Mutating an antibody Fv against a Bacteroidota short-chain dehydrogenase

The target is a short-chain dehydrogenase from Bacteroidota: MTTEQIEKFISPEHISKKPVRISFKTRNNVVGLFLDVADFNDLKAKNFWRVVLESNIEDWKKSQNMSLARIFNGAEFTRLAPFNEK

The starting Fv, with heavy and light chains each numbered sequentially, is: VH: QVQLVESGGGVVRPGRSLRLSCAASGFTLSDFGMNWVRQAPGKGLEWVAYIGYDGSPKYYRDSVKGRFTISRDDSKNTLYLQMNSLRTEDTAVYYCARLDFGDGDGPGELDPFGVWGLGTTVTVSS VL: DIVMTQSPLSLSVTPGEPASISCRSSQSLLYSNGINFLDWYLQKPGHSPQLLIYLASIRASGVPDRFSGSGSGTEYTLKISRVEAEDVGVYYCMQSLQFPYTFGQGTKLEIK

All structures and changes in binding described here are a computational model's predictions, not observations.

The first round makes heavy E109K and light I58E. Heavy Glu109 hydrogen-bonds to target Asn73 and lies near the like charge of target Glu76, while light Ile58 rests against target Asp42. By the model, the variant is less likely to bind, so the starting design remains the parent sequence, the best so far and the base for further mutations. No reliable pose emerges. A glutamate beside target Asp42 may be repelled, but losing the hydrogen bond could matter too.

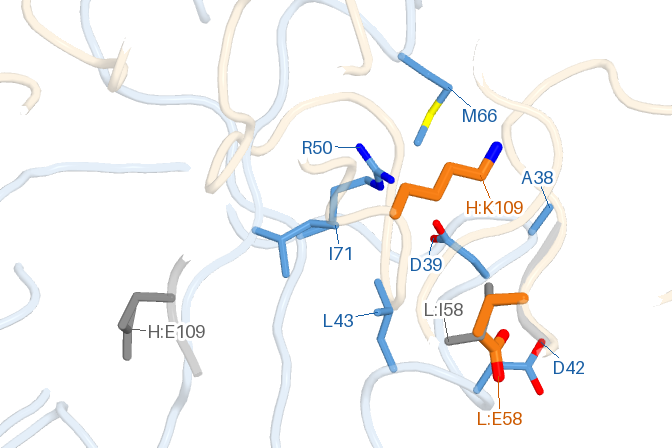
Light I58E and heavy E109K overlaid on the parent pose, with old side chains gray, new ones orange and target residues, including Asp42 and Arg50, blue. These views use one predicted model apiece and draw its polar contacts as dashes; the text counts only contacts that most of the models share.

Next comes heavy G26F/R98L. Gly26 in CDR-H1 grazes target Asp59 and Leu68, and Arg98 in CDR-H3 hydrogen-bonds to the backbone of target Ser67. The model finds binding less likely and cannot place the antibody with confidence. A leucine side chain cannot donate that hydrogen bond, although the bulk added at heavy position 26 is another possible cause.

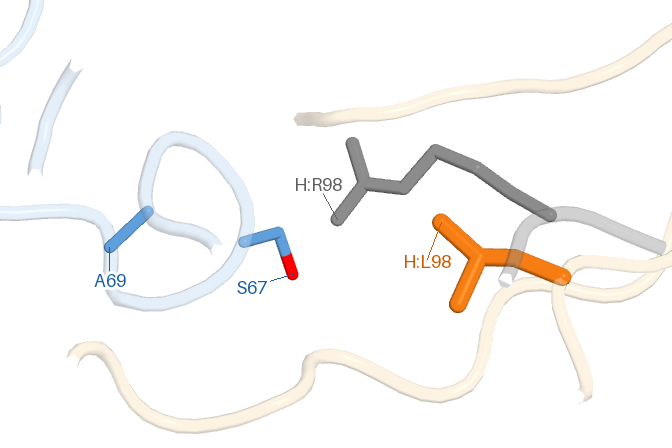
Heavy R98L overlaid on the parent pose, near target Ser67 and Ala69.

In heavy F27M/G102A, Phe27 has only glancing contact with target Asn56 and Leu68, whereas the Gly102 backbone hydrogen-bonds to target Arg70 and to the backbone of Ile71. This pair lowers the predicted likelihood of binding and leaves the pose uncertain. Glycine allows backbone angles that alanine disfavors, and the phenylalanine may support CDR-H1, so either mutation could distort a loop.

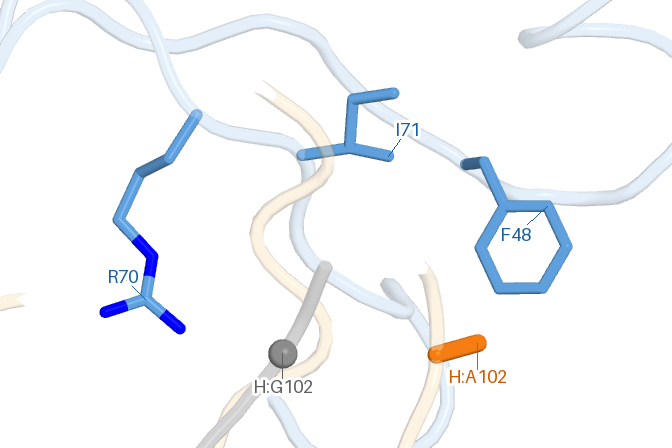
Heavy G102A superimposed on the parent pose, with target Phe48, Arg70 and Ile71.

Heavy L99D puts a charge at a CDR-H3 position that has no lasting contact with the target. The variant is less likely to bind, by the model. It has no dependable pose, and the contacts do not explain the loss.

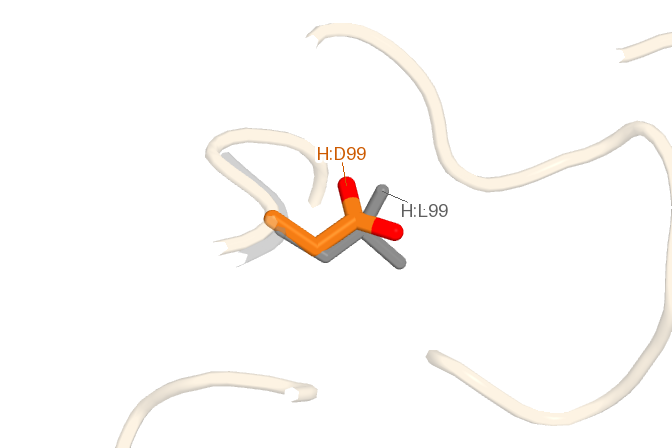
Heavy L99D, with no target residue close enough to draw.

Heavy T28Q lengthens a polar CDR-H1 side chain that hydrogen-bonds to target Ser55. Binding becomes less likely in the model, which settles on no clear arrangement. Glutamine can also form hydrogen bonds, so this single mutation suggests that the short reach or branched shape of threonine matters.

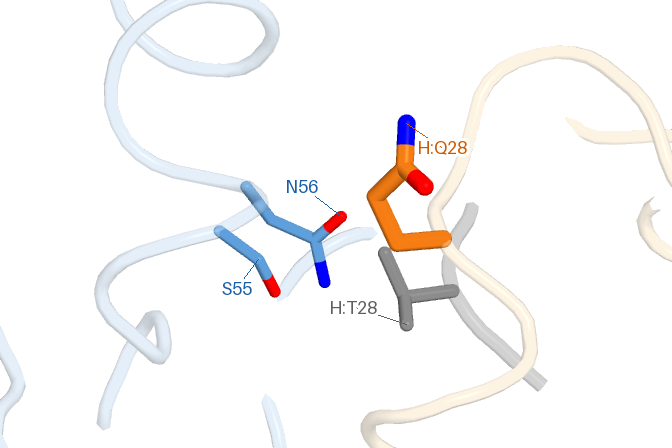
Heavy T28Q beside target Ser55 and Asn56.

The sixth round pairs heavy F32R with light L55I. Heavy Phe32 lies against target Arg70, and light Leu55, in CDR-L2, against target Phe48. The model rates the pair less likely to bind and offers no trustworthy contacts. Placing one arginine against another plausibly causes repulsion, while isoleucine's different branching may fit the target's ring less well.

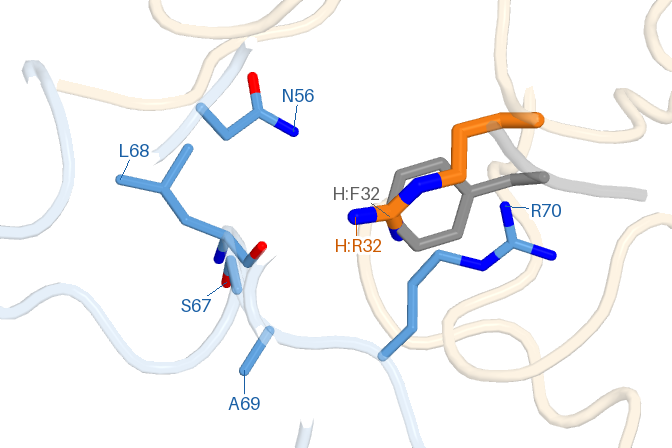
Heavy F32R near target Asn56, Ala69 and Arg70.

Heavy F101W is then combined with light I58N. Heavy Phe101 packs against target Phe48 and Ile71, and light Ile58 against target Asp42. The predicted chance of binding falls, with no firm pose. Tryptophan may crowd the hydrophobic patch, or asparagine may pack less well than isoleucine; the round cannot separate these effects.

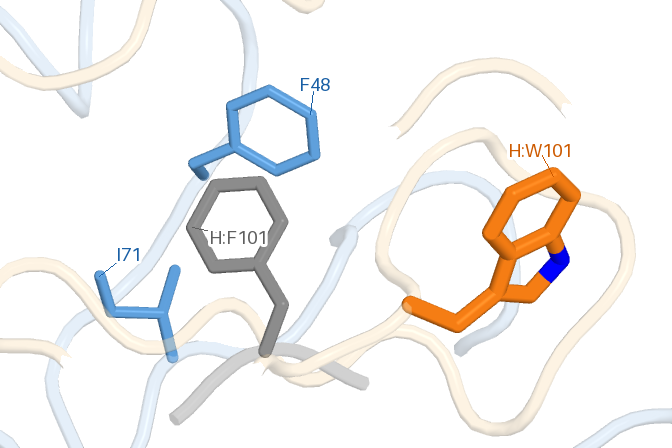
Heavy F101W overlaid on the parent pose, beside target Phe48 and Ile71.

Heavy R98E/D103Y alters charged residues in CDR-H3. Arg98 bonds to the backbone of target Ser67, and Asp103 forms salt bridges with target Arg27 and Arg70. By the model, binding is less likely, and the complex is poorly defined. Glutamate cannot replace arginine as a donor to the backbone, and tyrosine cannot balance the target's positive charges, so both mutations may contribute.

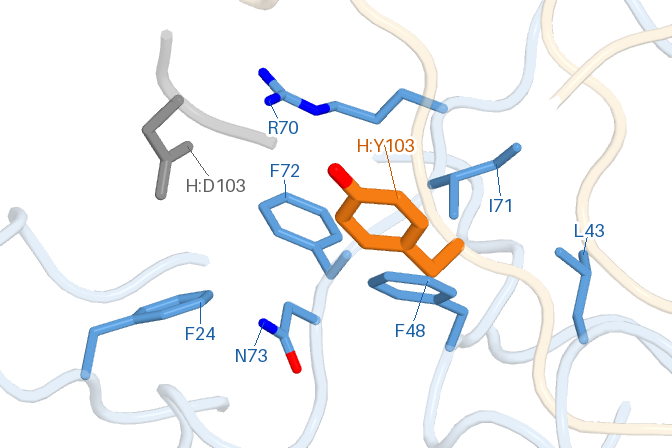
Heavy D103Y superimposed on the parent pose, near target Arg70, Ile71 and Phe72.

Heavy P57K, still made on the starting design, replaces a CDR-H2 proline with no persistent target contact. The model judges this variant more likely to bind, and it becomes the parent sequence. The lysine makes no steady contact either, but heavy Thr28 gains a hydrogen bond to target Asn56. The benefit may be indirect, perhaps a small adjustment in how the loops sit.

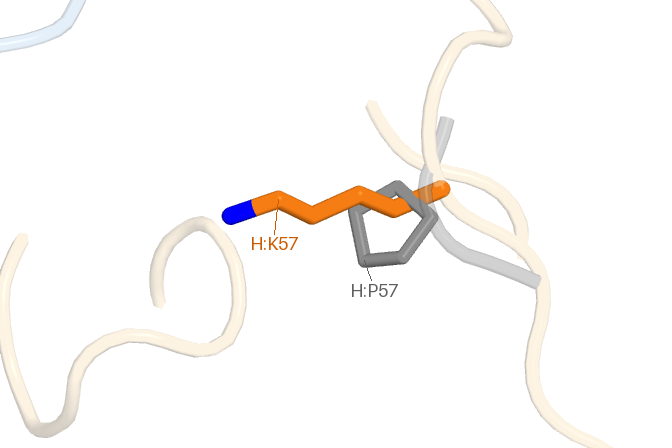
Heavy P57K, with no target residue near enough to appear.

On this parent sequence, heavy L110I is tried with light I58H. Heavy Leu110 has no stable contact here, while light Ile58 touches target Asp42 and Leu43. The result is far less likely to bind, by the model, and is set aside. No pose is reliable. Histidine may suit the light-chain site less well than an aliphatic residue, or the new heavy-chain isoleucine may disturb CDR-H3.

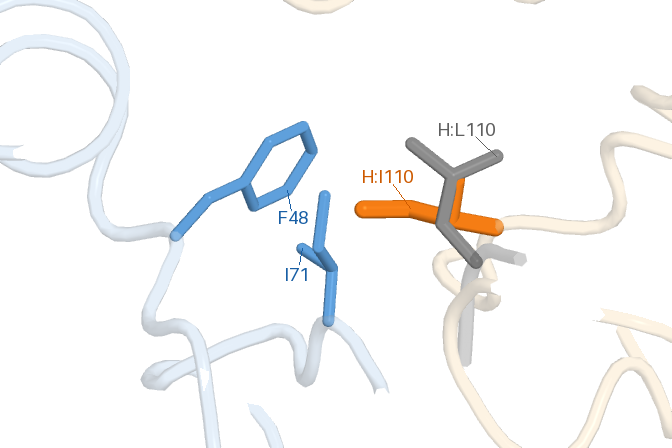
Heavy L110I with target Phe48 and Ile71.

Heavy F32Y and light L55E revisit the residues that lean on target Arg70 and Phe48, respectively. Modelled binding becomes far less likely, and the antibody's placement is uncertain. A carboxylate against the target's hydrophobic ring is probably costly, though the added tyrosine hydroxyl may also lack room.

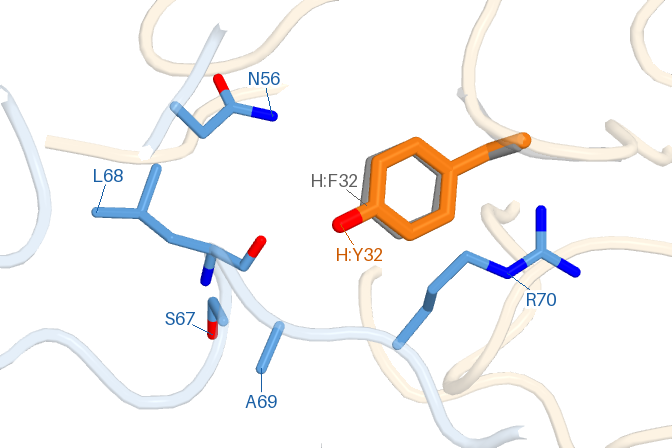
Heavy F32Y overlaid on the parent pose, near target Asn56, Ala69 and Arg70.

The twelfth round joins heavy D54S to light I35N. Heavy Asp54 has no consistent target partner, while light Ile35, in CDR-L1, packs against target Lys46 and Phe48. The model considers this variant far less likely to bind and finds no convincing pose. Lost nonpolar packing is a reasonable explanation, but an effect of the serine cannot be excluded.

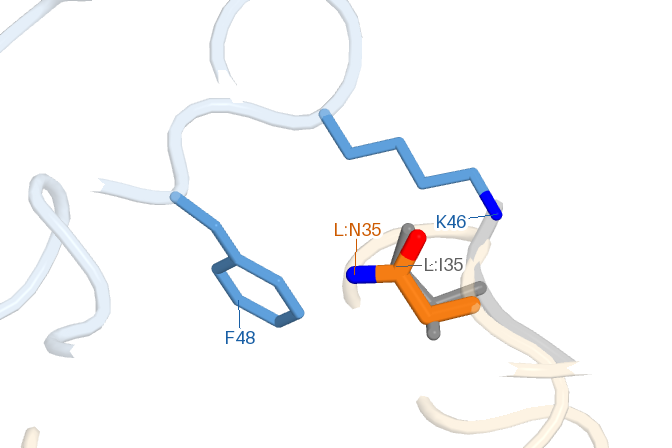
Light I35N beside target Lys46 and Phe48.

Heavy F101G and light I58L come next. In the current parent sequence, heavy Phe101 no longer holds a steady contact, and light Ile58 meets target Asp42 and Leu43. By the model, the pair is far more likely to bind, and both mutations are carried forward. Light Leu58 keeps the same partners, while heavy Gly101 just brushes target Arg70 and Ile71. Removing the ring may let CDR-H3 settle against the target, although neither mutation is tested alone.

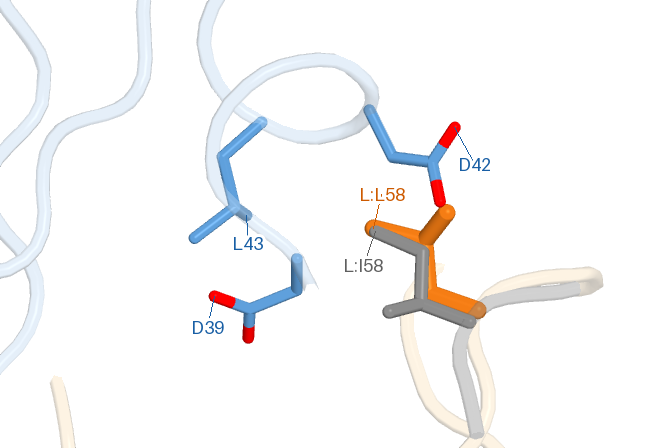
Light I58L with target Asp39, Asp42 and Leu43.

The following round tries heavy L99D again, now with light L58I. Heavy Leu99 still lacks a lasting contact, and light Leu58 rests on target Asp42 and Leu43. Binding is predicted to be more likely, making this the new parent sequence. Heavy Asp99 finds no steady partner, the restored light Ile58 touches target Asp42, and the heavy Gly101 backbone gains a hydrogen bond to target Arg70. Since heavy L99D was unfavorable earlier, its effect may depend on the surrounding loop. Leucine at light position 58 appears dispensable.

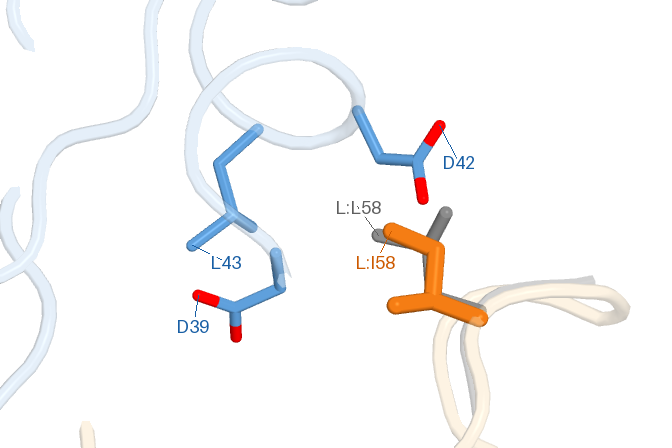
Light L58I with target Asp39, Asp42 and Leu43.

Heavy D111N and light Y101H change residues in CDR-H3 and CDR-L3, neither in regular contact with the target. The variant is more likely to bind, by the model, and both mutations join the parent sequence. Neither new residue engages the target steadily, so the contacts leave this gain unexplained.

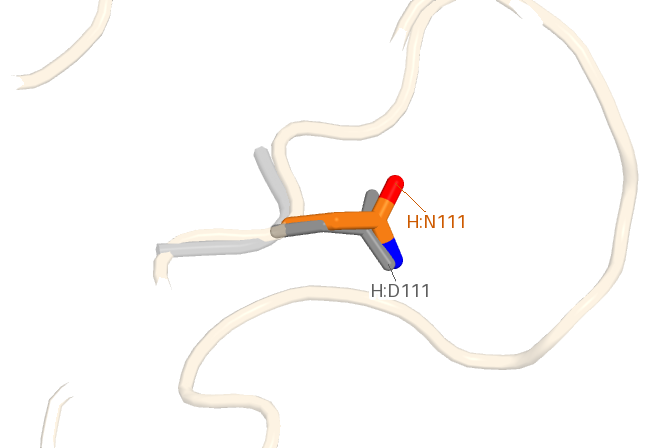
Heavy D111N, with no target residue within drawing range.

Heavy Y53W/D54S alters neighbors in CDR-H2. Tyr53 packs against target Arg27 and Asn28 and hydrogen-bonds to the Asn28 backbone, while Asp54 only skims that same asparagine. The model makes this variant far less likely to bind, so the parent sequence stands. Heavy Trp53 retains only the packing against target Arg27, and heavy Ser54 has no stable contact. Losing the hold on target Asn28 may explain the drop, but D54S appears in both this round and the twelfth and could share the blame.

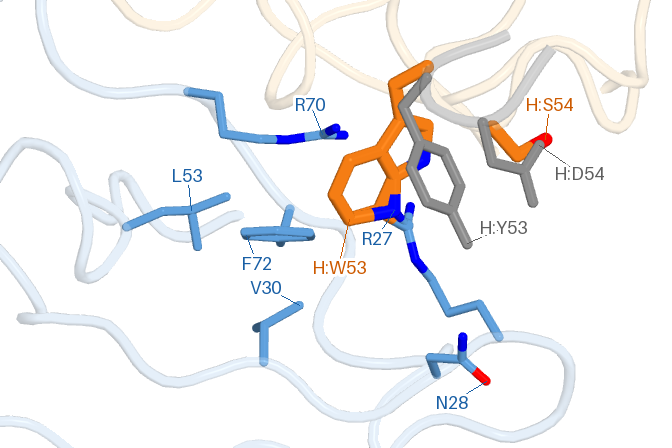
Heavy Y53W/D54S near target Arg27, Asn28 and Val30.

The best design is therefore the one from round fifteen, carrying heavy P57K/L99D/F101G/D111N and light Y101H. By the model, it is far more likely to bind than the start, and its interface is predicted with confidence.

Its sequence is: VH: QVQLVESGGGVVRPGRSLRLSCAASGFTLSDFGMNWVRQAPGKGLEWVAYIGYDGSKKYYRDSVKGRFTISRDDSKNTLYLQMNSLRTEDTAVYYCARDDGGDGDGPGELNPFGVWGLGTTVTVSS VL: DIVMTQSPLSLSVTPGEPASISCRSSQSLLYSNGINFLDWYLQKPGHSPQLLIYLASIRASGVPDRFSGSGSGTEYTLKISRVEAEDVGVYYCMQSLQFPHTFGQGTKLEIK

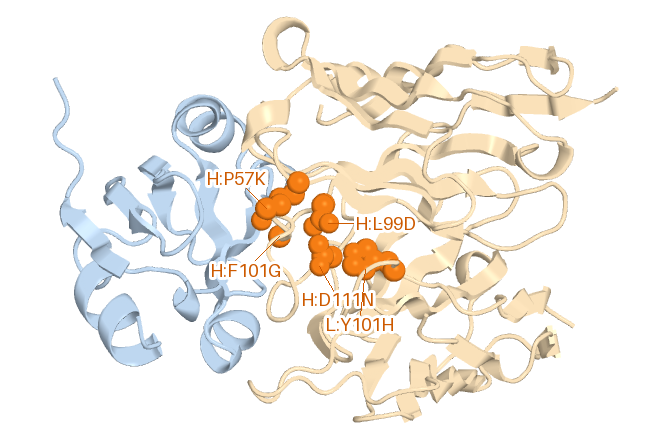
The final complex, with the target pale blue, the antibody pale orange and side chains that differ from the start as orange spheres.

Against this target, the predictions favor a CDR-H3 that uses its backbone, with heavy Asp100 bonding to the backbone of target Ile71 and a glycine at heavy position 101 bonding to target Arg70. An acidic residue at heavy position 103 pairs with target Arg27 and Arg70. Around these lie hydrogen bonds from the short, polar heavy Thr28 and Asp31 to target Ser55 and Asn56, and from heavy Tyr53 and Arg98 to the target backbone at Asn28 and Ser67, respectively. Heavy Phe32 supplies a ring against target Arg70.

The patch around target Phe48, Ile71 and Leu43 is predicted to prefer nonpolar cover, provided by heavy Leu110 and light Ile35, Tyr54, Leu55 and Ile58. The predictions argue against charged or polar replacements for the aliphatic light-chain residues there, glutamine at heavy position 28, and giving up the salt bridges or bonds to the target backbone, though most of this evidence comes from paired mutations. Every retained mutation falls at a position with no steady contact when it is changed, so the model favors preserving the contacting side chains and varying the loop residues around them.